Engineer: How does a small helical binder fit a surface where exposed aromatic and aliphatic side chains lie among charged groups and backbone hydrogen-bonding sites? Our target is a YdhG-like domain-containing protein from Bacteroidota.

Target sequence: MGKPAIIKTQQTNQSVDAFLDALPDAQQRQDSRTIVQIMANATGEPPRLWGTAMIGFGLLRYQSPKTGREVDWFKIGFSPRKANLSIHLADSVESHAAQLAQLGKHKTGKGCLYINQLADVDLAVLTEIIAAAAQKK

Starting minibinder, 69 residues: SLSEREKRIVLRFLGDFEQEDLERVFRRYADEIRELIRGYIYGGEEEEDFRAQLKSFVIRKLQELEAEQ

Predicted complex (target, then binder):
Amino acid sequence: MGKPAIIKTQQTNQSVDAFLDALPDAQQRQDSRTIVQIMANATGEPPRLWGTAMIGFGLLRYQSPKTGREVDWFKIGFSPRKANLSIHLADSVESHAAQLAQLGKHKTGKGCLYINQLADVDLAVLTEIIAAAAQKK
Amino acid sequence: SLSEREKRIVLRFLGDFEQEDLERVFRRYADEIRELIRGYIYGGEEEEDFRAQLKSFVIRKLQELEAEQ
């Protein structure tokens, strides 16, 4: 019915541990495991792999009232990229502006926070940002 | 309101949603969706990052709209 170029990203059965162990860079593996701990604590939920490279926490669900069709997504998450960590905070990054000013080295897009490595940032401040994002309804 | 081109961009990334549900969000939250699209098109945001933020936003707004009924 719609156009043929539909792109979908869904939960996979692949283990997050196996995905992280396959990352070639040791600092990226360590940073990713630290973020997993922070996000799991903030959400009370285990990490799950979504698509090929997104690690998500929690569950957003919408059921269409006309068809009963369900659409699922993660509440917050992150993606380890070759050059950085892409952190998905669920809302405009600008809503965290006061904390971002104290975070340390980072870049922002409209909906993502980019950190080259955790050594560049204040981990307590990052934890506060993630905790606030985890509580966003 | 979102242009037809902007709507087609969203539909390409959120094909698992019913179109009628997306139109509800388009009517109410056009400005916010346009900001996300501009971050993708002009800000160099990666495709997976754009999809993640767009999908999260749309689900949350649909949940809000259902709660208003």
């Amino acid at each position: 019915m719609g156009k043929p170029a539909i792109i979908k990203t869904q939960q996979t059965n692949q283990s997050v541990d196996a995905f992280l162990d396959a990352l070639p860079d040791a600092q990226q593996r360590q940073d990713s495991r630290t973020i997993v701990q922070i996000m799991a604590n903030a959400t009370g939920e285990p990490p799950r792999l979504w698509g090929t490279a997104m690690i998500g926490f929690g569950l957003l669900r919408y059921q269409s009232p006309k068809t009963g069709r369900e659409v699922d997504w993660f509440k917050i998450g992150f993606s380890p990229r070759k050059a950085n960590l892409s952190i998905h905070l669920a809302d405009s990054v600008e809503s965290h502006a006061a904390q971002l000013a104290q975070l340390g080295k980072h870049k922002t897009g409209k909906g993502c926070l980019y950190i080259n490595q955790l050594a560049d940032v204040d981990l307590a401040v990052l934890t506060e940002i993630i905790a606030a994002a985890a509580q966003k309804k | 309101s979102l242009s037809e081109r902007e709507k087609r961009i969203v539909l390409r990334f959120l094909g698992d949603f019913e179109q009628e549900d997306l139109e509800r969000v388009f009517r109410r939250y056009a400005d916010e969706i346009r900001e996300l699209i501009r971050g993708y098109i002009y800000g160099g945001e990666e495709e997976e990052d754009f999809r993640a933020q767009l999908k999260s936003f749309v689900i949350r707004k649909l949940q809000e709209l259902e709660a208003e009924q």

Analyst: Every structure and binding effect here is a computed estimate, plausible but unmeasured.

Engineer: The first trial changes the binder by p.Glu18Asn + p.Glu47Asp + p.Asp49Glu + p.Arg60Lys. Loop residue Glu18 pairs with target Arg69. In helix 3, Glu47 has no partner, Asp49 engages target Arg81, Ser86, His88 and Tyr114, and Arg60 bonds to target backbone at Lys75, Lys136 and Lys137.

Analyst: Predicted affinity is lower. Binder Asn18 loses the salt bridge, Glu49 loses hydrogen bonds to target His88 and Tyr114, and Lys60 switches to target Ala90. These polar contacts may need exact geometry, but no substitution is isolated.

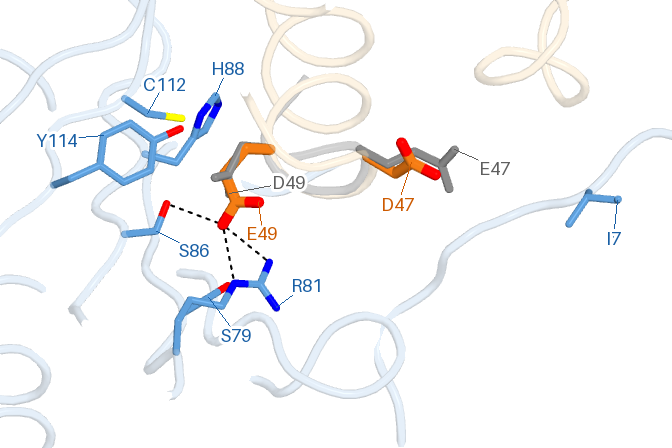
Binder p.Asp49Glu + p.Glu47Asp, old side chains gray and new orange, with target Arg81, His88 and Tyr114 in blue. In every panel, a dashed line is a polar contact in that particular model; the description keeps to bonds found in a majority of the models.

Engineer: What about p.Arg8Ser + p.Glu45Phe? Arg8, in helix 1, is unengaged, while loop residue Glu45 grazes target Lys110 and Tyr114.

Analyst: The pair is predicted to be tolerated. Phe45 rests against target Lys110 and Cys112 without evident benefit. Ties leave the working design unchanged.

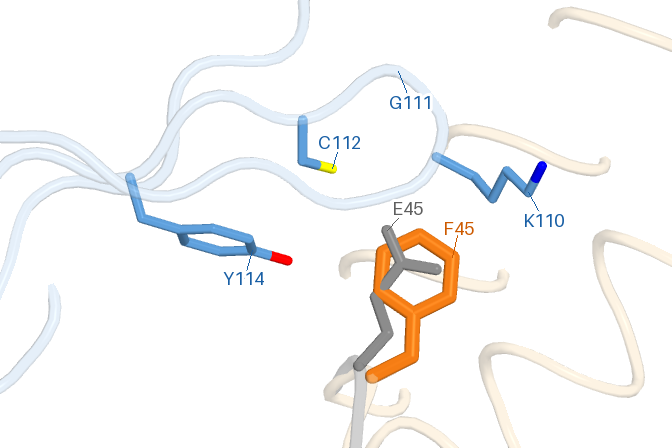
Binder p.Glu45Phe with target Lys110 and Cys112.

Engineer: And p.Gly15Ser + p.Glu18Leu + p.Glu45Tyr + p.Arg51Pro? Loop residue Gly15 skims target Arg69, Glu18 bonds to it and Thr67, and Arg51, in helix 3, is free.

Analyst: It comes out level. Leu18 keeps nonpolar contact with both partners, and Tyr45 hydrogen-bonds to the target's Lys110 backbone. The Glu18 salt bridge seems dispensable here.

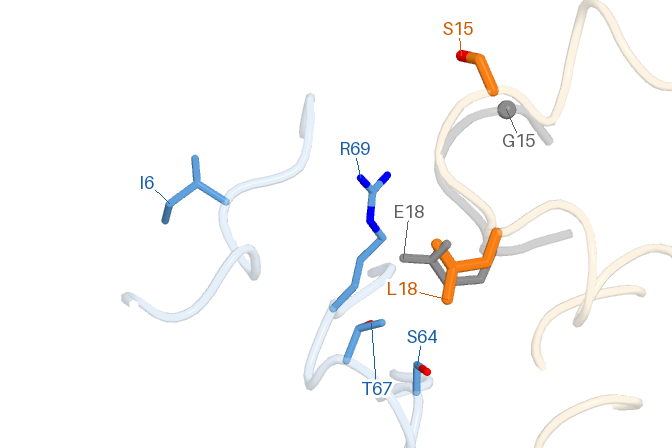
Binder p.Glu18Leu + p.Gly15Ser with target Thr67 and Arg69.

Engineer: In p.Glu35Val + p.Glu45Ala, both glutamates, the former in helix 2, only brush target Lys110.

Analyst: Predicted affinity is similar. Val35 leans on that lysine and Ala45 loses contact, suggesting position 45 contributes little.

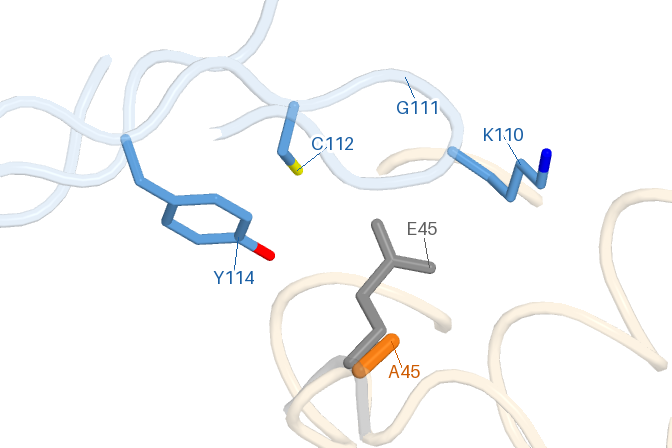
Binder p.Glu45Ala with target Lys110 and Tyr114.

Engineer: Then p.Gly15Ile + p.Glu45Tyr, at two loop positions with glancing contacts?

Analyst: No real change is predicted. Ile15 reaches target Ile6, and Tyr45 meets target Gly109 and Lys110. Extra contact here apparently adds little.

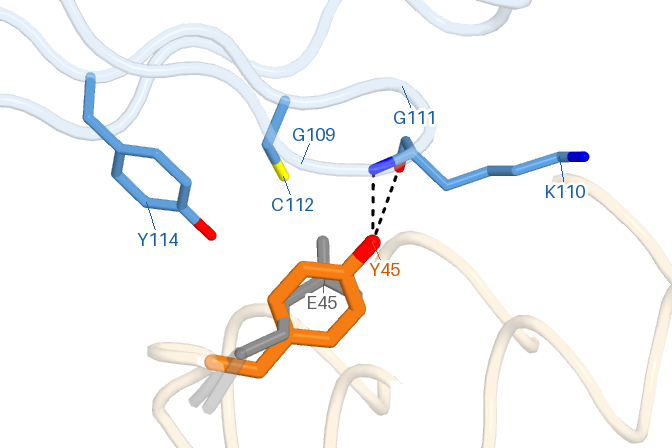
Binder p.Glu45Tyr with target Gly109 and Lys110.

Engineer: Consider p.Asp16Gln + p.Phe17Gln + p.Glu18Ser + p.Arg51Lys. Asp16 makes a backbone hydrogen bond with target Arg69, Glu18's partner, and Phe17 covers target Val71.

Analyst: This is expected to hurt. Gln16 and Ser18 disengage, Lys51 stays free, and Gln17 still meets the valine. The loop probably loses too much of its grip at once.

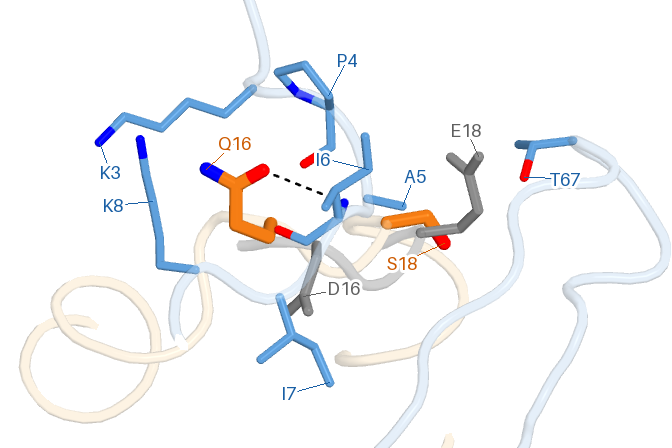
Binder p.Asp16Gln + p.Glu18Ser with target Ile6 and Thr67.

Engineer: How does p.Asp21Glu + p.Glu66Arg fare? Both helical residues touch target Tyr62, and Asp21 hydrogen-bonds to target Ser64.

Analyst: It ties in the prediction. Glu21 bonds to the tyrosine instead, and Arg66 to the target's Gln63 backbone, perhaps an even exchange.

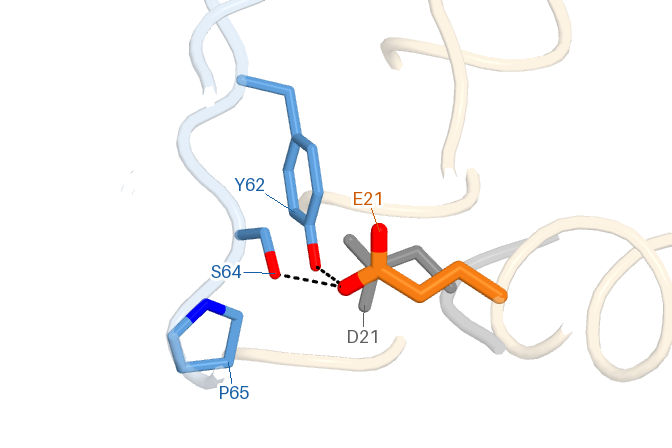
Binder p.Asp21Glu with target Tyr62 and Ser64.

Engineer: Next is p.Arg8Tyr + p.Arg12Gln + p.Glu45Gln + p.Ile59Arg. Neither original arginine has a partner; Ile59, in helix 3, sits against target Leu60, Val71 and Trp73.

Analyst: Predicted affinity is far lower, and the binder cannot be placed reliably. Putting a charge into that hydrophobic patch is the likeliest cause, though other substitutions accompany it.

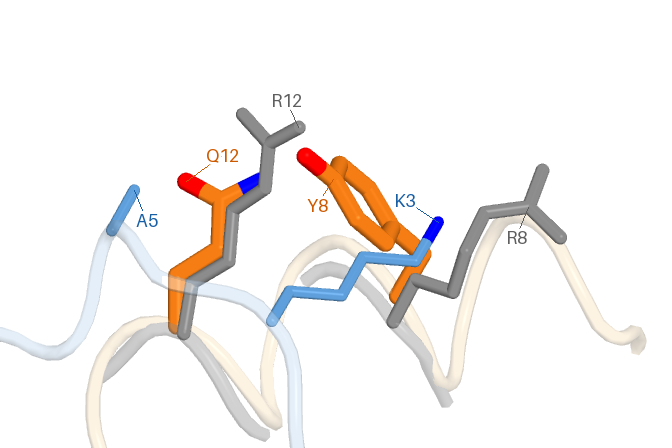
Binder p.Arg8Tyr + p.Arg12Gln, overlaid on the earlier pose, with target Lys3 and Ala5.

Engineer: What of p.Arg12Trp + p.Glu45Asp + p.Glu48Asn + p.Glu66Pro? Glu48, in helix 3, touches target Met54 and pairs with Arg81; Glu66 bonds to target Tyr62.

Analyst: The set is predicted to be tolerated. Those contacts fade and Trp12 finds none, so binder Glu48 and Glu66 look nonessential.

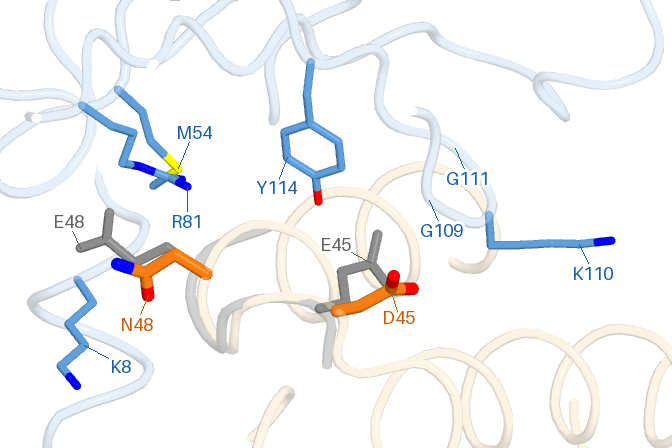
Binder p.Glu45Asp + p.Glu48Asn with target Met54, Arg81 and Lys110.

Engineer: And p.Glu47Ala + p.Gln53Ser, in helix 3? Glu47 is free; Gln53 touches target Gly111 and Cys112.

Analyst: It comes out ahead in the prediction and becomes the working design. Ser53 keeps a hydrogen bond to the glycine's backbone, and Ala47 stays free. The contacts do not explain the gain.

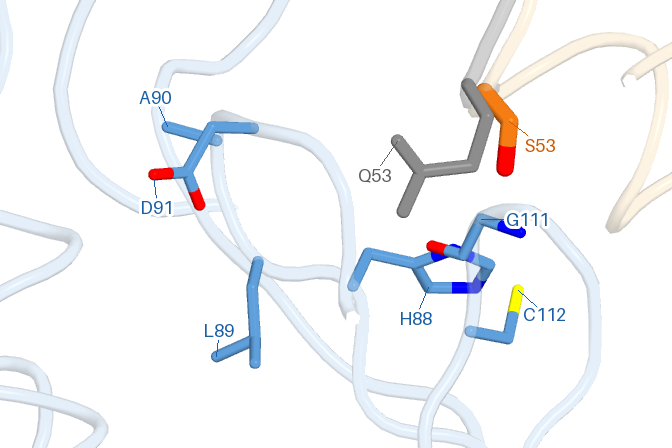
Binder p.Gln53Ser with target Gly111 and Cys112.

Engineer: Now p.Asp21Glu + p.Asp49Ala + p.Ser53Ala + p.Leu62Met. Asp21 and Leu62 touch target Tyr62, Asp49 holds the polar cluster around target Arg81, and Ser53 bonds to target Gly111.

Analyst: This is predicted to be damaging. Glu21 and Met62 retain the tyrosine, but the alanines cannot make those polar bonds, and binder Glu18 loses its salt bridge. Removing Asp49 plausibly matters most.

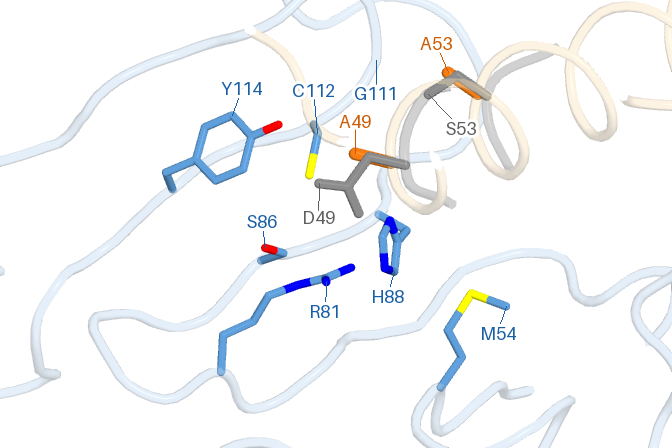
Binder p.Asp49Ala + p.Ser53Ala with target Arg81, Ser86 and Gly111.

Engineer: Take p.Phe17Leu + p.Asp21Glu + p.Glu45Gln + p.Ile59Arg. The originals meet target Val71, Tyr62, Lys110 and the hydrophobic patch, respectively.

Analyst: It falls far behind in the prediction, with no dependable binding arrangement. Both collapses share Gln45 and Arg59. Since binder position 45 accepts varied residues, arginine is the stronger suspect.

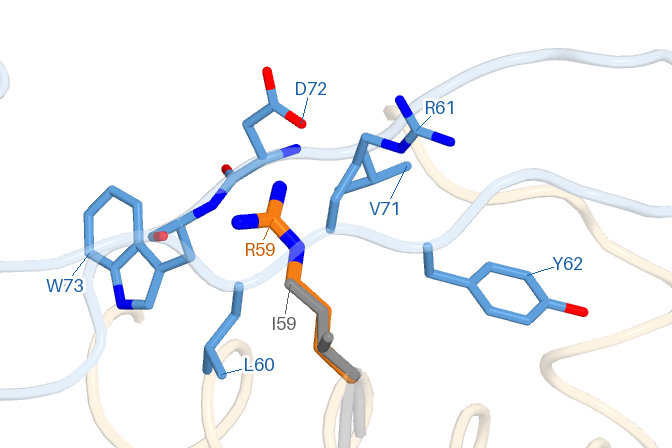
Binder p.Ile59Arg, overlaid on the earlier pose, with target Leu60, Val71 and Trp73.

Engineer: What about p.Asp16Glu + p.Leu36Tyr + p.Arg51Tyr + p.Gln63Leu? Asp16 now grazes target Arg69 and Val71, Leu36 in helix 2 meets target Lys110, Arg51 is free, and Gln63 in helix 3 bonds to the target's Arg61 backbone.

Analyst: Predicted affinity is higher, and all four join the working design. Glu16 engages both its neighbors more closely, and Tyr36 keeps the lysine. Tyr51 lies against target Ile6, Thr9 and Trp73, and Leu63 against target Leu60 and Tyr62. Wider nonpolar coverage may explain the gain, but credit cannot be divided.

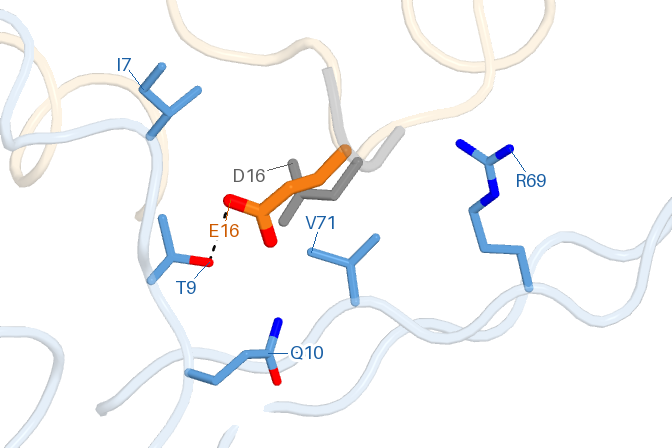
Binder p.Asp16Glu with target Arg69 and Val71.

Engineer: Then p.Lys55Arg + p.Ile59Phe? Lys55, in helix 3, bonds to the target's Asp72 backbone and, like Ile59, touches target Trp73.

Analyst: The pair is expected to hurt. Arg55 preserves its contacts and Phe59 adds target Arg61, but binder Ala52 loses its backbone bond to the tryptophan. Extra bulk may displace the helix.

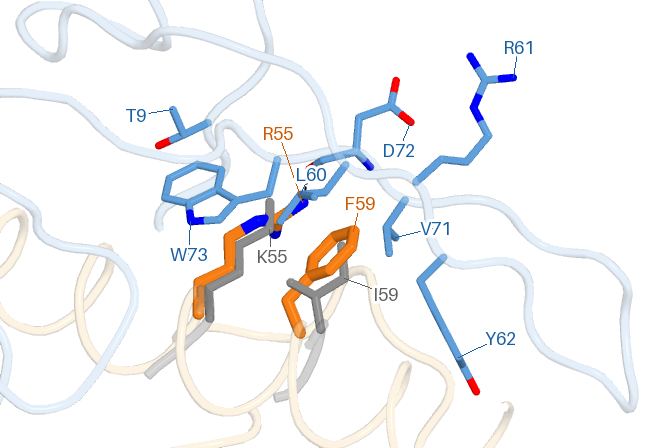
Binder p.Ile59Phe + p.Lys55Arg with target Leu60, Asp72 and Trp73.

Engineer: In p.Glu18Pro + p.Glu45Asp, Glu18 starts against target Thr67 and Arg69, and Glu45 against target Gly109 and Lys110.

Analyst: Predicted affinity holds steady. Asp45 keeps its contacts, while Pro18 nestles against target Ser64, Thr67 and Arg69, perhaps offsetting the lost salt bridge.

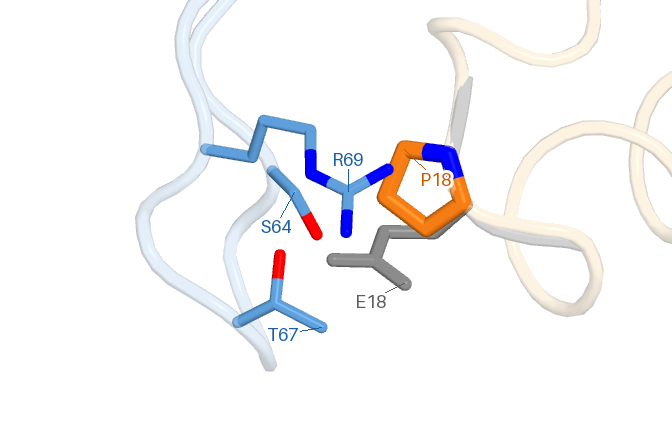
Binder p.Glu18Pro with target Ser64, Thr67 and Arg69.

Engineer: How about p.Phe17Trp + p.Tyr36Ser + p.Glu45Asp + p.Lys55Ala? Phe17 covers target Val71, Tyr36 and Glu45 meet target Lys110, and Lys55 bonds to target Asp72.

Analyst: It comes out behind in the prediction. Trp17 and Ser36 keep their partners, but Asp45 and Ala55 lose hydrogen bonds to target backbone. The missing lysine may contribute.

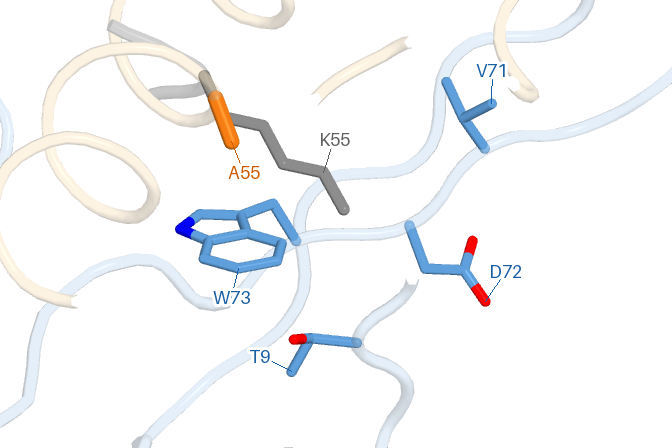
Binder p.Lys55Ala with target Asp72 and Trp73.

Engineer: And p.Glu20Asp + p.Tyr51His? Glu20, in helix 2, pairs with target Lys66; Tyr51 covers target Ile6, Thr9 and Trp73.

Analyst: The predicted effect is neutral. Asp20 keeps the salt bridge, and His51 touches target Ile7 and hydrogen-bonds to Thr9, apparently a fair trade.

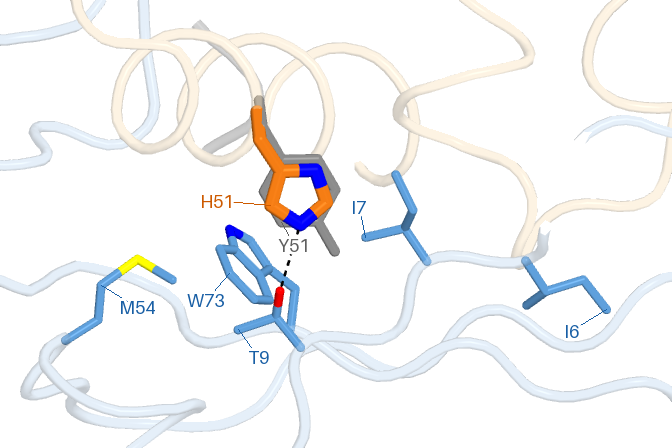
Binder p.Tyr51His with target Ile7, Thr9 and Trp73.

Engineer: What happens with p.Glu18Pro + p.Glu20Arg, replacing the partners of target Arg69 and Lys66?

Analyst: It is predicted to be tolerated. Pro18 sits as before, and Arg20 brings a like charge near the lysine. Water may screen the repulsion.

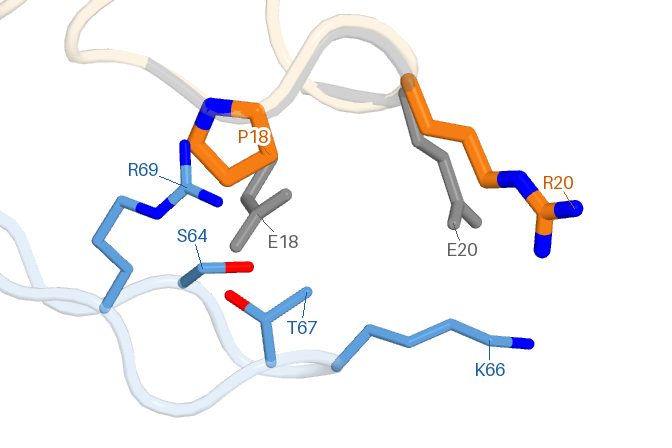
Binder p.Glu18Pro + p.Glu20Arg with target Lys66 and Arg69.

Engineer: Consider p.Phe17Tyr + p.Ala52Asn. Phe17 covers target Val71; Ala52, in helix 3, touches target His88 and makes a backbone bond with Trp73.

Analyst: Predicted affinity is lower. Tyr17 keeps the valine and Asn52 touches both rings, but that bond disappears, as does the one from binder Ser56 to target Ala90. Asparagine may crowd a close fit.

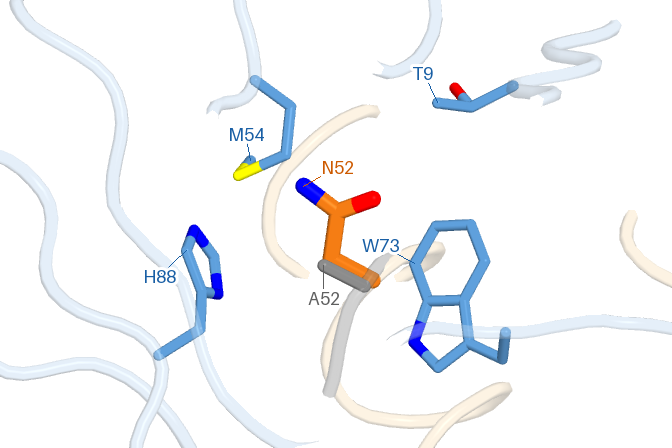
Binder p.Ala52Asn with target Trp73 and His88.

Engineer: Which design leads overall?

Analyst: The one carrying p.Asp16Glu + p.Leu36Tyr + p.Glu47Ala + p.Arg51Tyr + p.Gln53Ser + p.Gln63Leu. It is far ahead of the start in the prediction, with a confidently modelled interface.

Its sequence: SLSEREKRIVLRFLGEFEQEDLERVFRRYADEIREYIRGYIYGGEEAEDFYASLKSFVIRKLLELEAEQ

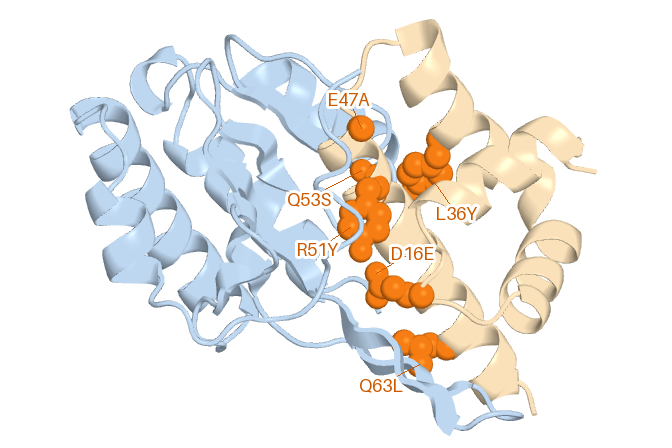
The final complex, target pale blue and binder pale orange, with side chains changed from the start as orange spheres.

Engineer: So what does this target want?

Analyst: The predictions favor an interface carried by binder helix 3. Ile59 supplies a medium-sized aliphatic side chain for target Leu60, Val71 and Trp73, with Leu63 and a ring at binder position 51 extending the coverage. Asp49 offers a short acid to target Arg81, Ser86 and Tyr114. Binder positions 52 and 53 appear to suit small residues, and Lys55 reaches target backbone. The binder loop at 16 to 18 does best staying against target Thr67, Arg69 and Val71, while binder positions 20 and 45 are permissive.

Because the substitutions come in groups, these assignments are inferences. The predictions argue against enlarging binder Ala52, lengthening or removing the acid at 49, stripping the loop's contacts, and placing extra bulk or, above all, arginine at 59.